Interviewer: A phenylalanine on a loop stands out at the edge of this site, a sheet of strands on the TATA-box-binding protein from Methanospirillum. Here are the sequences.

Target: MIITNIVASGDLHQSVDLDTLRSLGSIYIYNTEKYHGGYILLSSCKATVYRSGKYIFTGLKNPDILIETWKEFISLLTSYVNTSLAESPIIRNIVILENYGEKINLTHMCNSASMENVEYEPEQFPGLIYRMKHGTALIFSSGKIVIAGVKSIDEAKDSYANLKSILDTM

Starting binder: DDDKEFKLMIFQDQMISILAAVKAAAKEDNDDDDDDDDKIKKSIKKVAKKLFKDYAKDFGITIDDFEDIVEDGVDRLFN

Folding the sequences together gives this model.
């Protein structure tokens, strides 16, 4: 299991003057011609802050450091924004890359799986789309599997274990 | 407004994160031929429009804006 990205978001519950954050220096990027938010380079991910006080973390690869990353973010902002009402972030999406370890016959899988949960149109997209209780899998004939739309590692593990059980019986 | 911009950024980040993983998975099925990048890019645009259309609707994104967002996001993913 490889975690390729975690998206999390939260709210400072304060308006933010994005121009004053330029005092953060080289870790801060705010290009009003291209973007509406200000970007802050953190140790383990990127943060985007909006004038409303809402913020997003992207590019995080380890959920275990989410709160530590949030504390770093708050410590940088506390000289510019009242952070006393800030909410810690909520994971919105985790993207997982798995490897089944052998080739998968996607046509056979499509014929064996429930018609309601499987889409495979190789002329449009080479992967098979499988919608699960938690998240969606995009399955490739090489054995590579992308799992997305899960909100925890436990959900990702449960979804892959179920999918692997199905693949093992084919 | 700020709420619309925030929702749009969440949508774009989620979409691009998924499509980056899809690109990596799809490229490992092929040899080193550069023609595969153009074919994979077109396929990724098609799957993005299929996968995220209803999700974009939940964010109040118009069909025209959604298609522009997909085109721009996939173009950036492939440089």
């Amino acid at each position: 299991m490889i975690i390729t990205n975690i998206v999390a978001s939260g709210d400072l519950h304060q308006s933010v003057d994005l121009d004053t954050l330029r005092s953060l220096g080289s870790i801060y990027i705010y290009n009003t011609e291209k973007y509406h938010g200000g970007y802050i380079l953190l140790s383990s991910c990127k943060a985007t802050v909006y004038r409303s006080g809402k913020y997003i973390f992207t590019g995080l690869k380890n959920p275990d450091i989410l709160i530590e990353t949030w504390k770093e973010f708050i410590s940088l902002l506390t000289s510019y924004v009242n952070t006393s009402l800030a909410e810690s972030p909520i994971i919105r999406n985790i993207v997982i890359l798995e490897n089944y370890g052998e080739k998968i016959n996607l046509t056979h899988m499509c014929n064996s799986a429930s018609m309601e949960n499987v889409e495979y149109e190789p002329e449009q997209f080479p992967g098979l789309i499988y919608r699960m209780k938690h998240g969606t899998a995009l399955i490739f004939s090489s054995g590579k599997i992308v799992i997305a739309g899960v909100k925890s590692i436990d959900e990702a593990k449960d979804s892959y274990a179920n999918l692997k059980s199905i693949l093992d019986t084919m | 407004d700020d709420d619309k911009e925030f929702k749009l950024m969440i949508f774009q980040d989620q979409m691009i994160s998924i499509l980056a993983a899809v690109k990596a998975a799809a490229k490992e099925d092929n040899d080193d031929d550069d023609d595969d990048d153009d074919k994979i890019k077109k396929s990724i645009k098609k799957v993005a429009k299929k996968l995220f259309k209803d999700y974009a609707k939940d964010f109040g994104i118009t069909i025209d804006d959604f298609e522009d967002i997909v085109e721009d996001g996939v173009d950036r993913l492939f440089n």

Designer: That is the target's Phe125, which meets both of the binder's contacting helices. All structures here, and all gains, losses and ties, are computed rather than measured.

Interviewer: The first step is D2E/F6Y/Q14Y, all in helix 1. What happens?

Designer: It is predicted to improve binding and becomes the working design. Binder Glu2 keeps the salt bridge to target Arg51 and adds contacts with His36, Tyr50 and Ser52. Tyr6 lies against target Tyr50, Lys54 and Ile56, as phenylalanine did, and hydrogen-bonds to Ser9. Tyr14 extends from target Asn93 to Val95 and the Gly149 backbone. Extra reach may help, but no single replacement can take the credit.

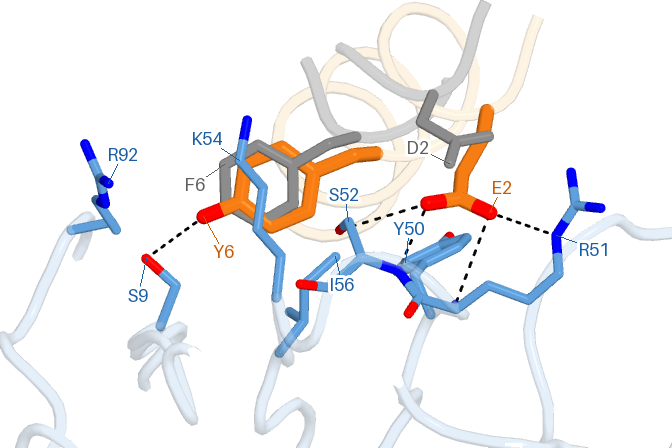
F6Y and D2E near target Ser9, Tyr50 and Arg51, with old side chains gray, new ones orange and target residues blue. Here and below, any dashes link polar atoms that lie close in one sampled model; the text counts only contacts that most of the models share.

Interviewer: What about E2K/L51M?

Designer: The pair underperforms in silico and is dropped. Lys2 has no lasting contact, plausibly because target Arg51 repels it. In helix 2, Met51 keeps target Leu138 but trades Ile129 for Thr136, which could also contribute.

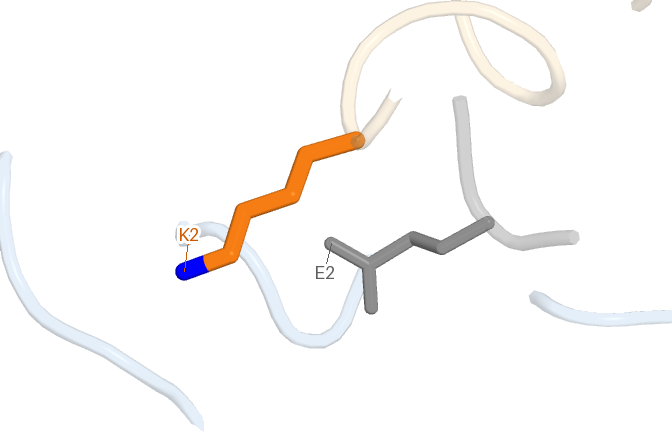
E2K, with the old binder laid onto the new pose and no target residue near enough to draw.

Interviewer: And D1S, at the binder's tip?

Designer: Predicted binding is essentially unchanged, so Asp1 stays. Either residue only grazes target His36, leaving little to gain or lose.

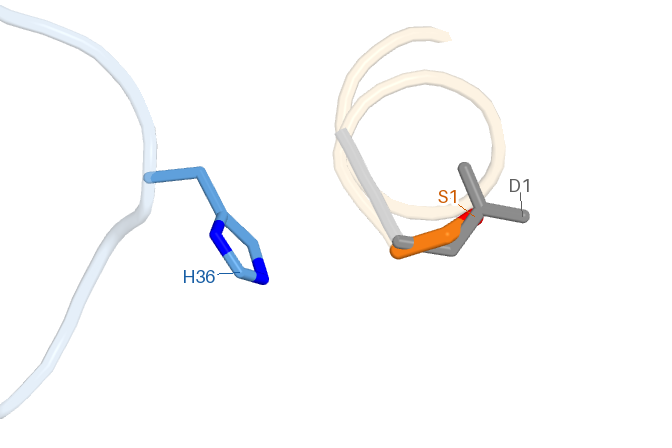
D1S beside target His36.

Interviewer: How does E5R/S43Y/L51V fare?

Designer: It scores far below the working design. Binder Glu5 touched target Tyr35, His36, Gly37 and Tyr50, whereas Arg5 holds only His36. The shorter Val51 keeps target Ile129 but loses Leu138. Tyr43 spreads from target Phe125 onto Gln124 and Pro126, so the losses at 5 and 51 are the likelier causes.

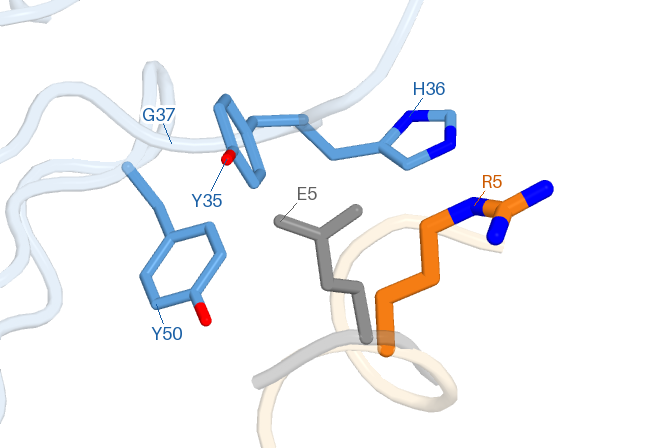
E5R with target Tyr35, His36, Gly37 and Tyr50.

Interviewer: What does E28W do, late in helix 1?

Designer: It comes out about level in silico and is not kept. Trp28 gives up a salt bridge to target Lys144 to rest on Phe125 and Pro126, while binder Ser43 loses Phe125 and Asp29 loses hydrogen bonds. The new packing may just offset those costs.

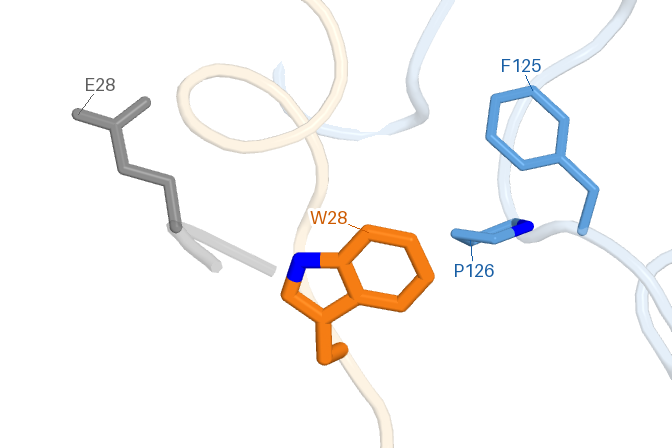
E28W near target Phe125 and Pro126, with the old binder laid onto the new pose.

Interviewer: And E5Y?

Designer: This is expected to be a much weaker binder. Tyr5 touches only target His36, without glutamate's hydrogen bonds to Tyr50 and the loop backbone. Binder Glu2 also loses contacts, suggesting that the ring unsettles this end of the helix.

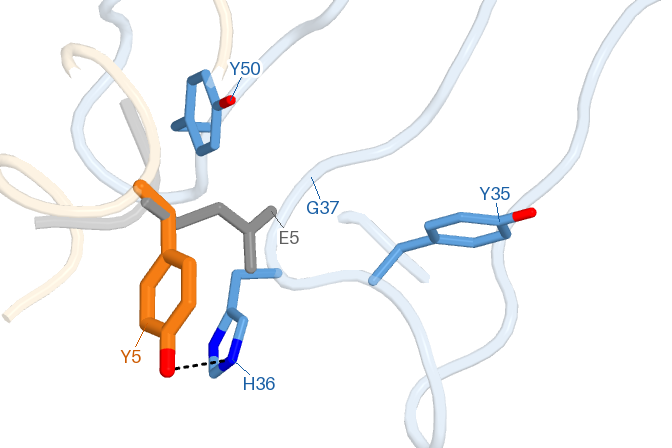
E5Y beside target Tyr35, His36, Gly37 and Tyr50.

Interviewer: Next comes D3N/Y6S/K50Q.

Designer: That is predicted to impair binding severely. Neutral Asn3 and Gln50 lose salt bridges to target Lys54 and Glu119 respectively. Ser6 merely brushes the surface that the tyrosine ring covered. All three changes remove something, so the blame cannot be divided.

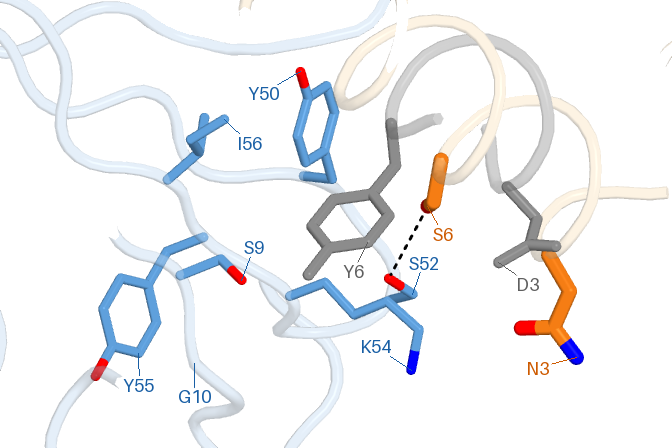
Y6S and D3N near target Tyr50, Lys54 and Ile56.

Interviewer: What follows from D13L/K46N?

Designer: It outperforms the working design in silico and replaces it. Leu13 gives up a hydrogen bond to target Asn5 but packs on Thr58, perhaps sparing the cost of burying a charge. In helix 2, Asn46 hydrogen-bonds to the backbone of target Gln124, which lysine hardly reached. Either could be responsible. Meanwhile, binder Glu5 loses its bonds to target Gly37 and Tyr50.

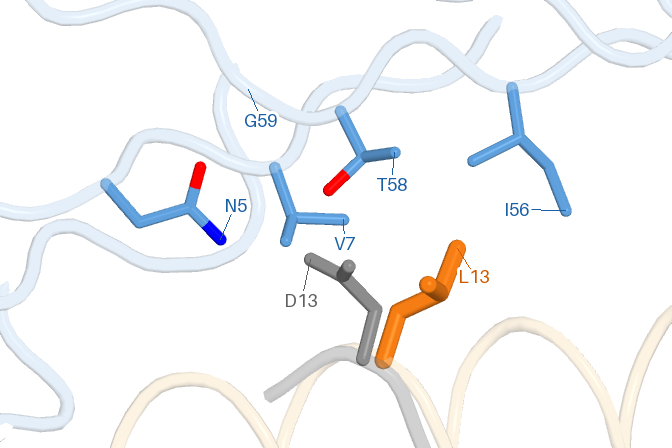
D13L with target Asn5, Val7 and Thr58.

Interviewer: And A25V, in helix 1?

Designer: It is predicted to strengthen binding and is carried forward. Alanine touched only target Phe140; valine also reaches Lys144, and binder Asp29 gains a salt bridge to that lysine. The slightly larger nonpolar group seems to fill spare room.

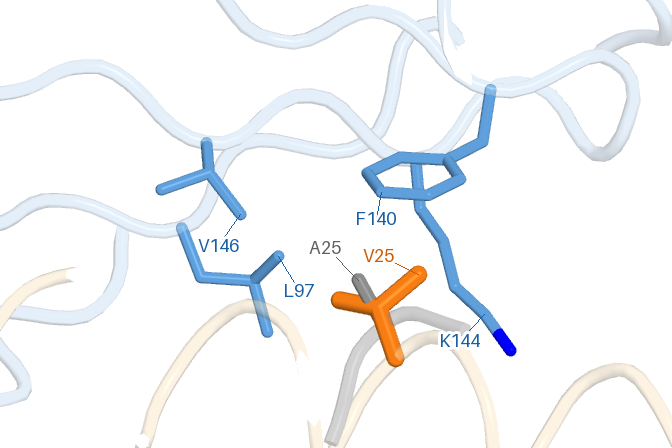
A25V near target Phe140 and Lys144.

Interviewer: What about Y6T?

Designer: It underperforms by a wide margin in silico. Thr6 still touches target Tyr50 and Lys54 but loses Ile56, and binder Glu2 loses some of its hold on Tyr50 and Arg51. Since this replacement comes alone, it suggests that the broad ring helps seat the helix.

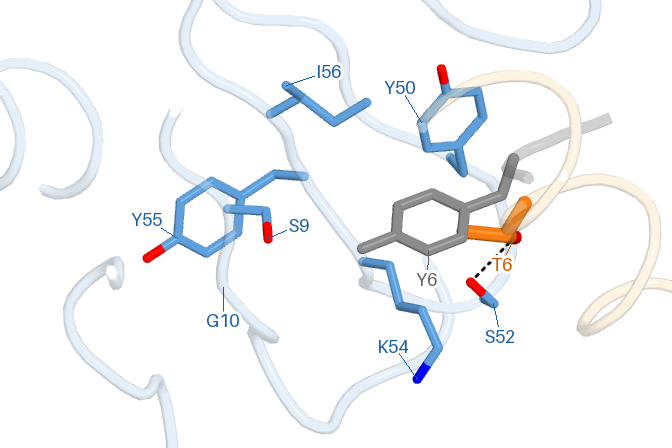
Y6T against target Tyr50, Lys54 and Ile56.

Interviewer: How does I10Q/S43Y compare?

Designer: It makes no clear difference to predicted binding and is set aside. Gln10 retains the contact with target Ile56 and adds a hydrogen bond to Ser9, while Tyr43 again covers Gln124, Phe125 and Pro126. The contacts don't explain why nothing is gained.

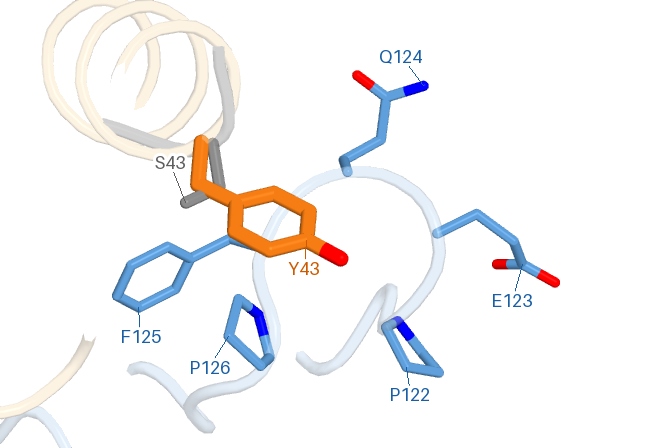
S43Y beside target Gln124, Phe125 and Pro126.

Interviewer: And K50E, in helix 2?

Designer: That is predicted to weaken binding. Binder Lys50 now pairs with target Glu121 and packs on Ile129. Glutamate loses both and puts a negative charge near Glu119, although the backbone hydrogen bond to Arg131 survives. This acidic patch appears to prefer a positive partner.

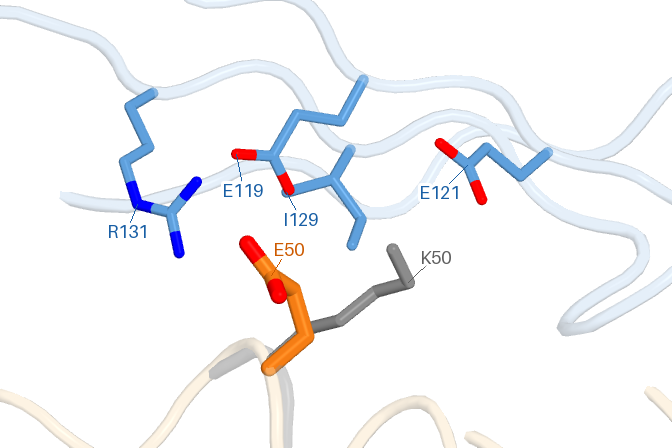
K50E among target Glu119, Glu121, Ile129 and Arg131.

Interviewer: What happens with V25L?

Designer: It scores below the working design, so valine stays. Leucine adds target Leu97 to its contacts, but binder Glu28 loses its packing on target Lys144 and Asp29 loses its salt bridge. The longer side chain probably disturbs its neighbours more than it helps.

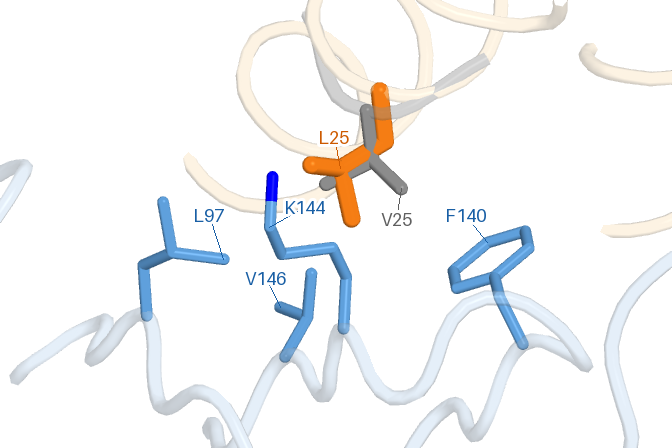
V25L with target Leu97, Phe140 and Lys144.

Interviewer: And E5Y on the current working design?

Designer: This time it roughly ties in silico, and Glu5 is retained. Tyr5 again touches only target His36. Glutamate had already lost its bonds to Gly37 and Tyr50, so there may be less to give up. A replacement's effect can depend on the rest of the design.

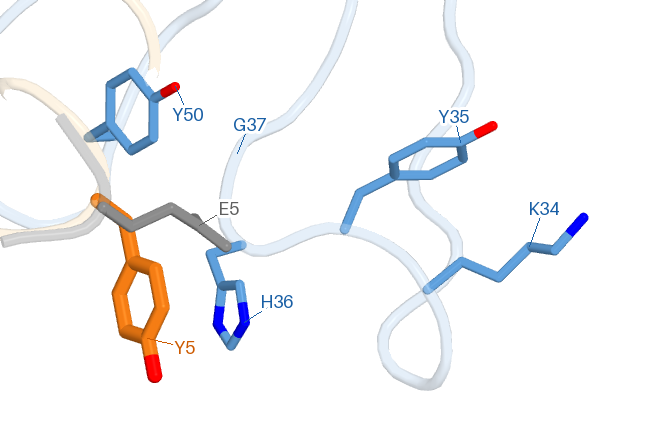
E5Y near target Tyr35 and His36.

Interviewer: What does N46H bring?

Designer: Binding is predicted to stay about the same, and Asn46 remains. Histidine still packs on target Gln124 but hydrogen-bonds to Glu121 instead, apparently an even exchange.

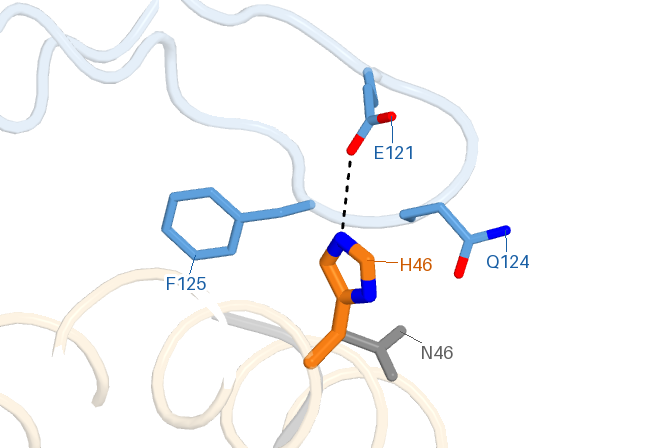
N46H with target Glu121, Gln124 and Phe125.

Interviewer: And Y6E/L13I/Y14F?

Designer: It is expected to be a weaker binder and is not adopted. Glu6 hydrogen-bonds to target Ser52 and keeps Tyr50, but leaves Lys54 and Ile56. Ile13 shifts from target Val7 and Thr58 to Ile56, and Phe14 loses Gly149. Losing the ring at 6 is a plausible cause, given Y6T, though it is not isolated here.

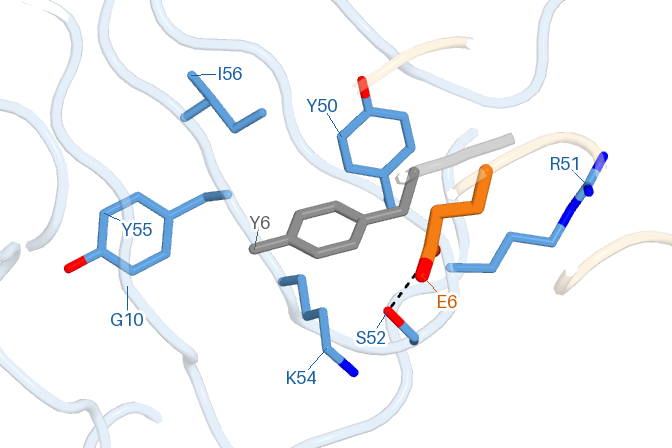
Y6E near target Tyr50, Ser52, Lys54 and Ile56.

Interviewer: Which design is best overall?

Designer: The one carrying D2E/F6Y/D13L/Y14-side tyrosine from Q14Y, together with A25V/K46N. It scores far above the start, and its interface is predicted with confidence.

Final binder: DEDKEYKLMIFQLYMISILAAVKAVAKEDNDDDDDDDDKIKKSIKNVAKKLFKDYAKDFGITIDDFEDIVEDGVDRLFN

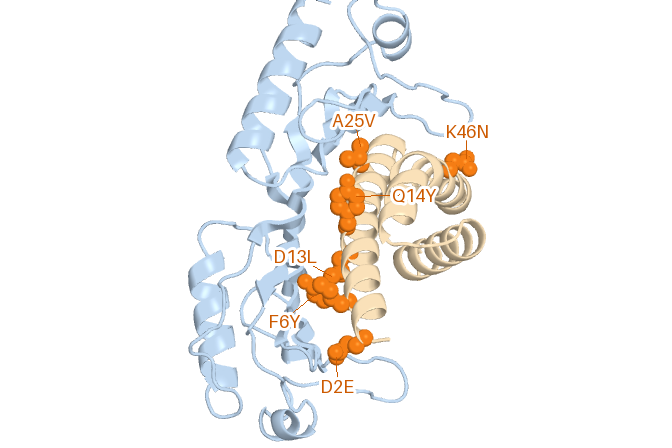
The final complex, target pale blue and binder pale orange, with side chains that differ from the start as orange spheres.

Interviewer: So what does this target want from a binder?

Designer: The predictions favor a first helix lying along the sheet, with an aromatic ring at binder position 6 over target Tyr50, Lys54 and Ile56. They favor valine at 25 against target Phe140 and Lys144, ahead of both alanine and leucine. Acidic residues at binder positions 2 and 3 face target Arg51 and Lys54, and those at 28 and 29 face Lys144. Glutamate is the safest choice tried at 5.

In helix 2, they favor lysine at 50 by the target's glutamates. Binder Leu51 covers target Ile129 and Leu138, while Val22, Ser43 and Val47 surround Phe125. Binder Leu13, Tyr14 and a hydrogen-bonding residue at 46 also fit, though Leu13, Tyr14 and Asn46 each arrived with other changes.

The predictions argue against small or acidic residues at 6, like charges facing each other, and extra bulk at 25. Large rings added at 28 or 43 pack on the Phe125 loop without any clear predicted benefit.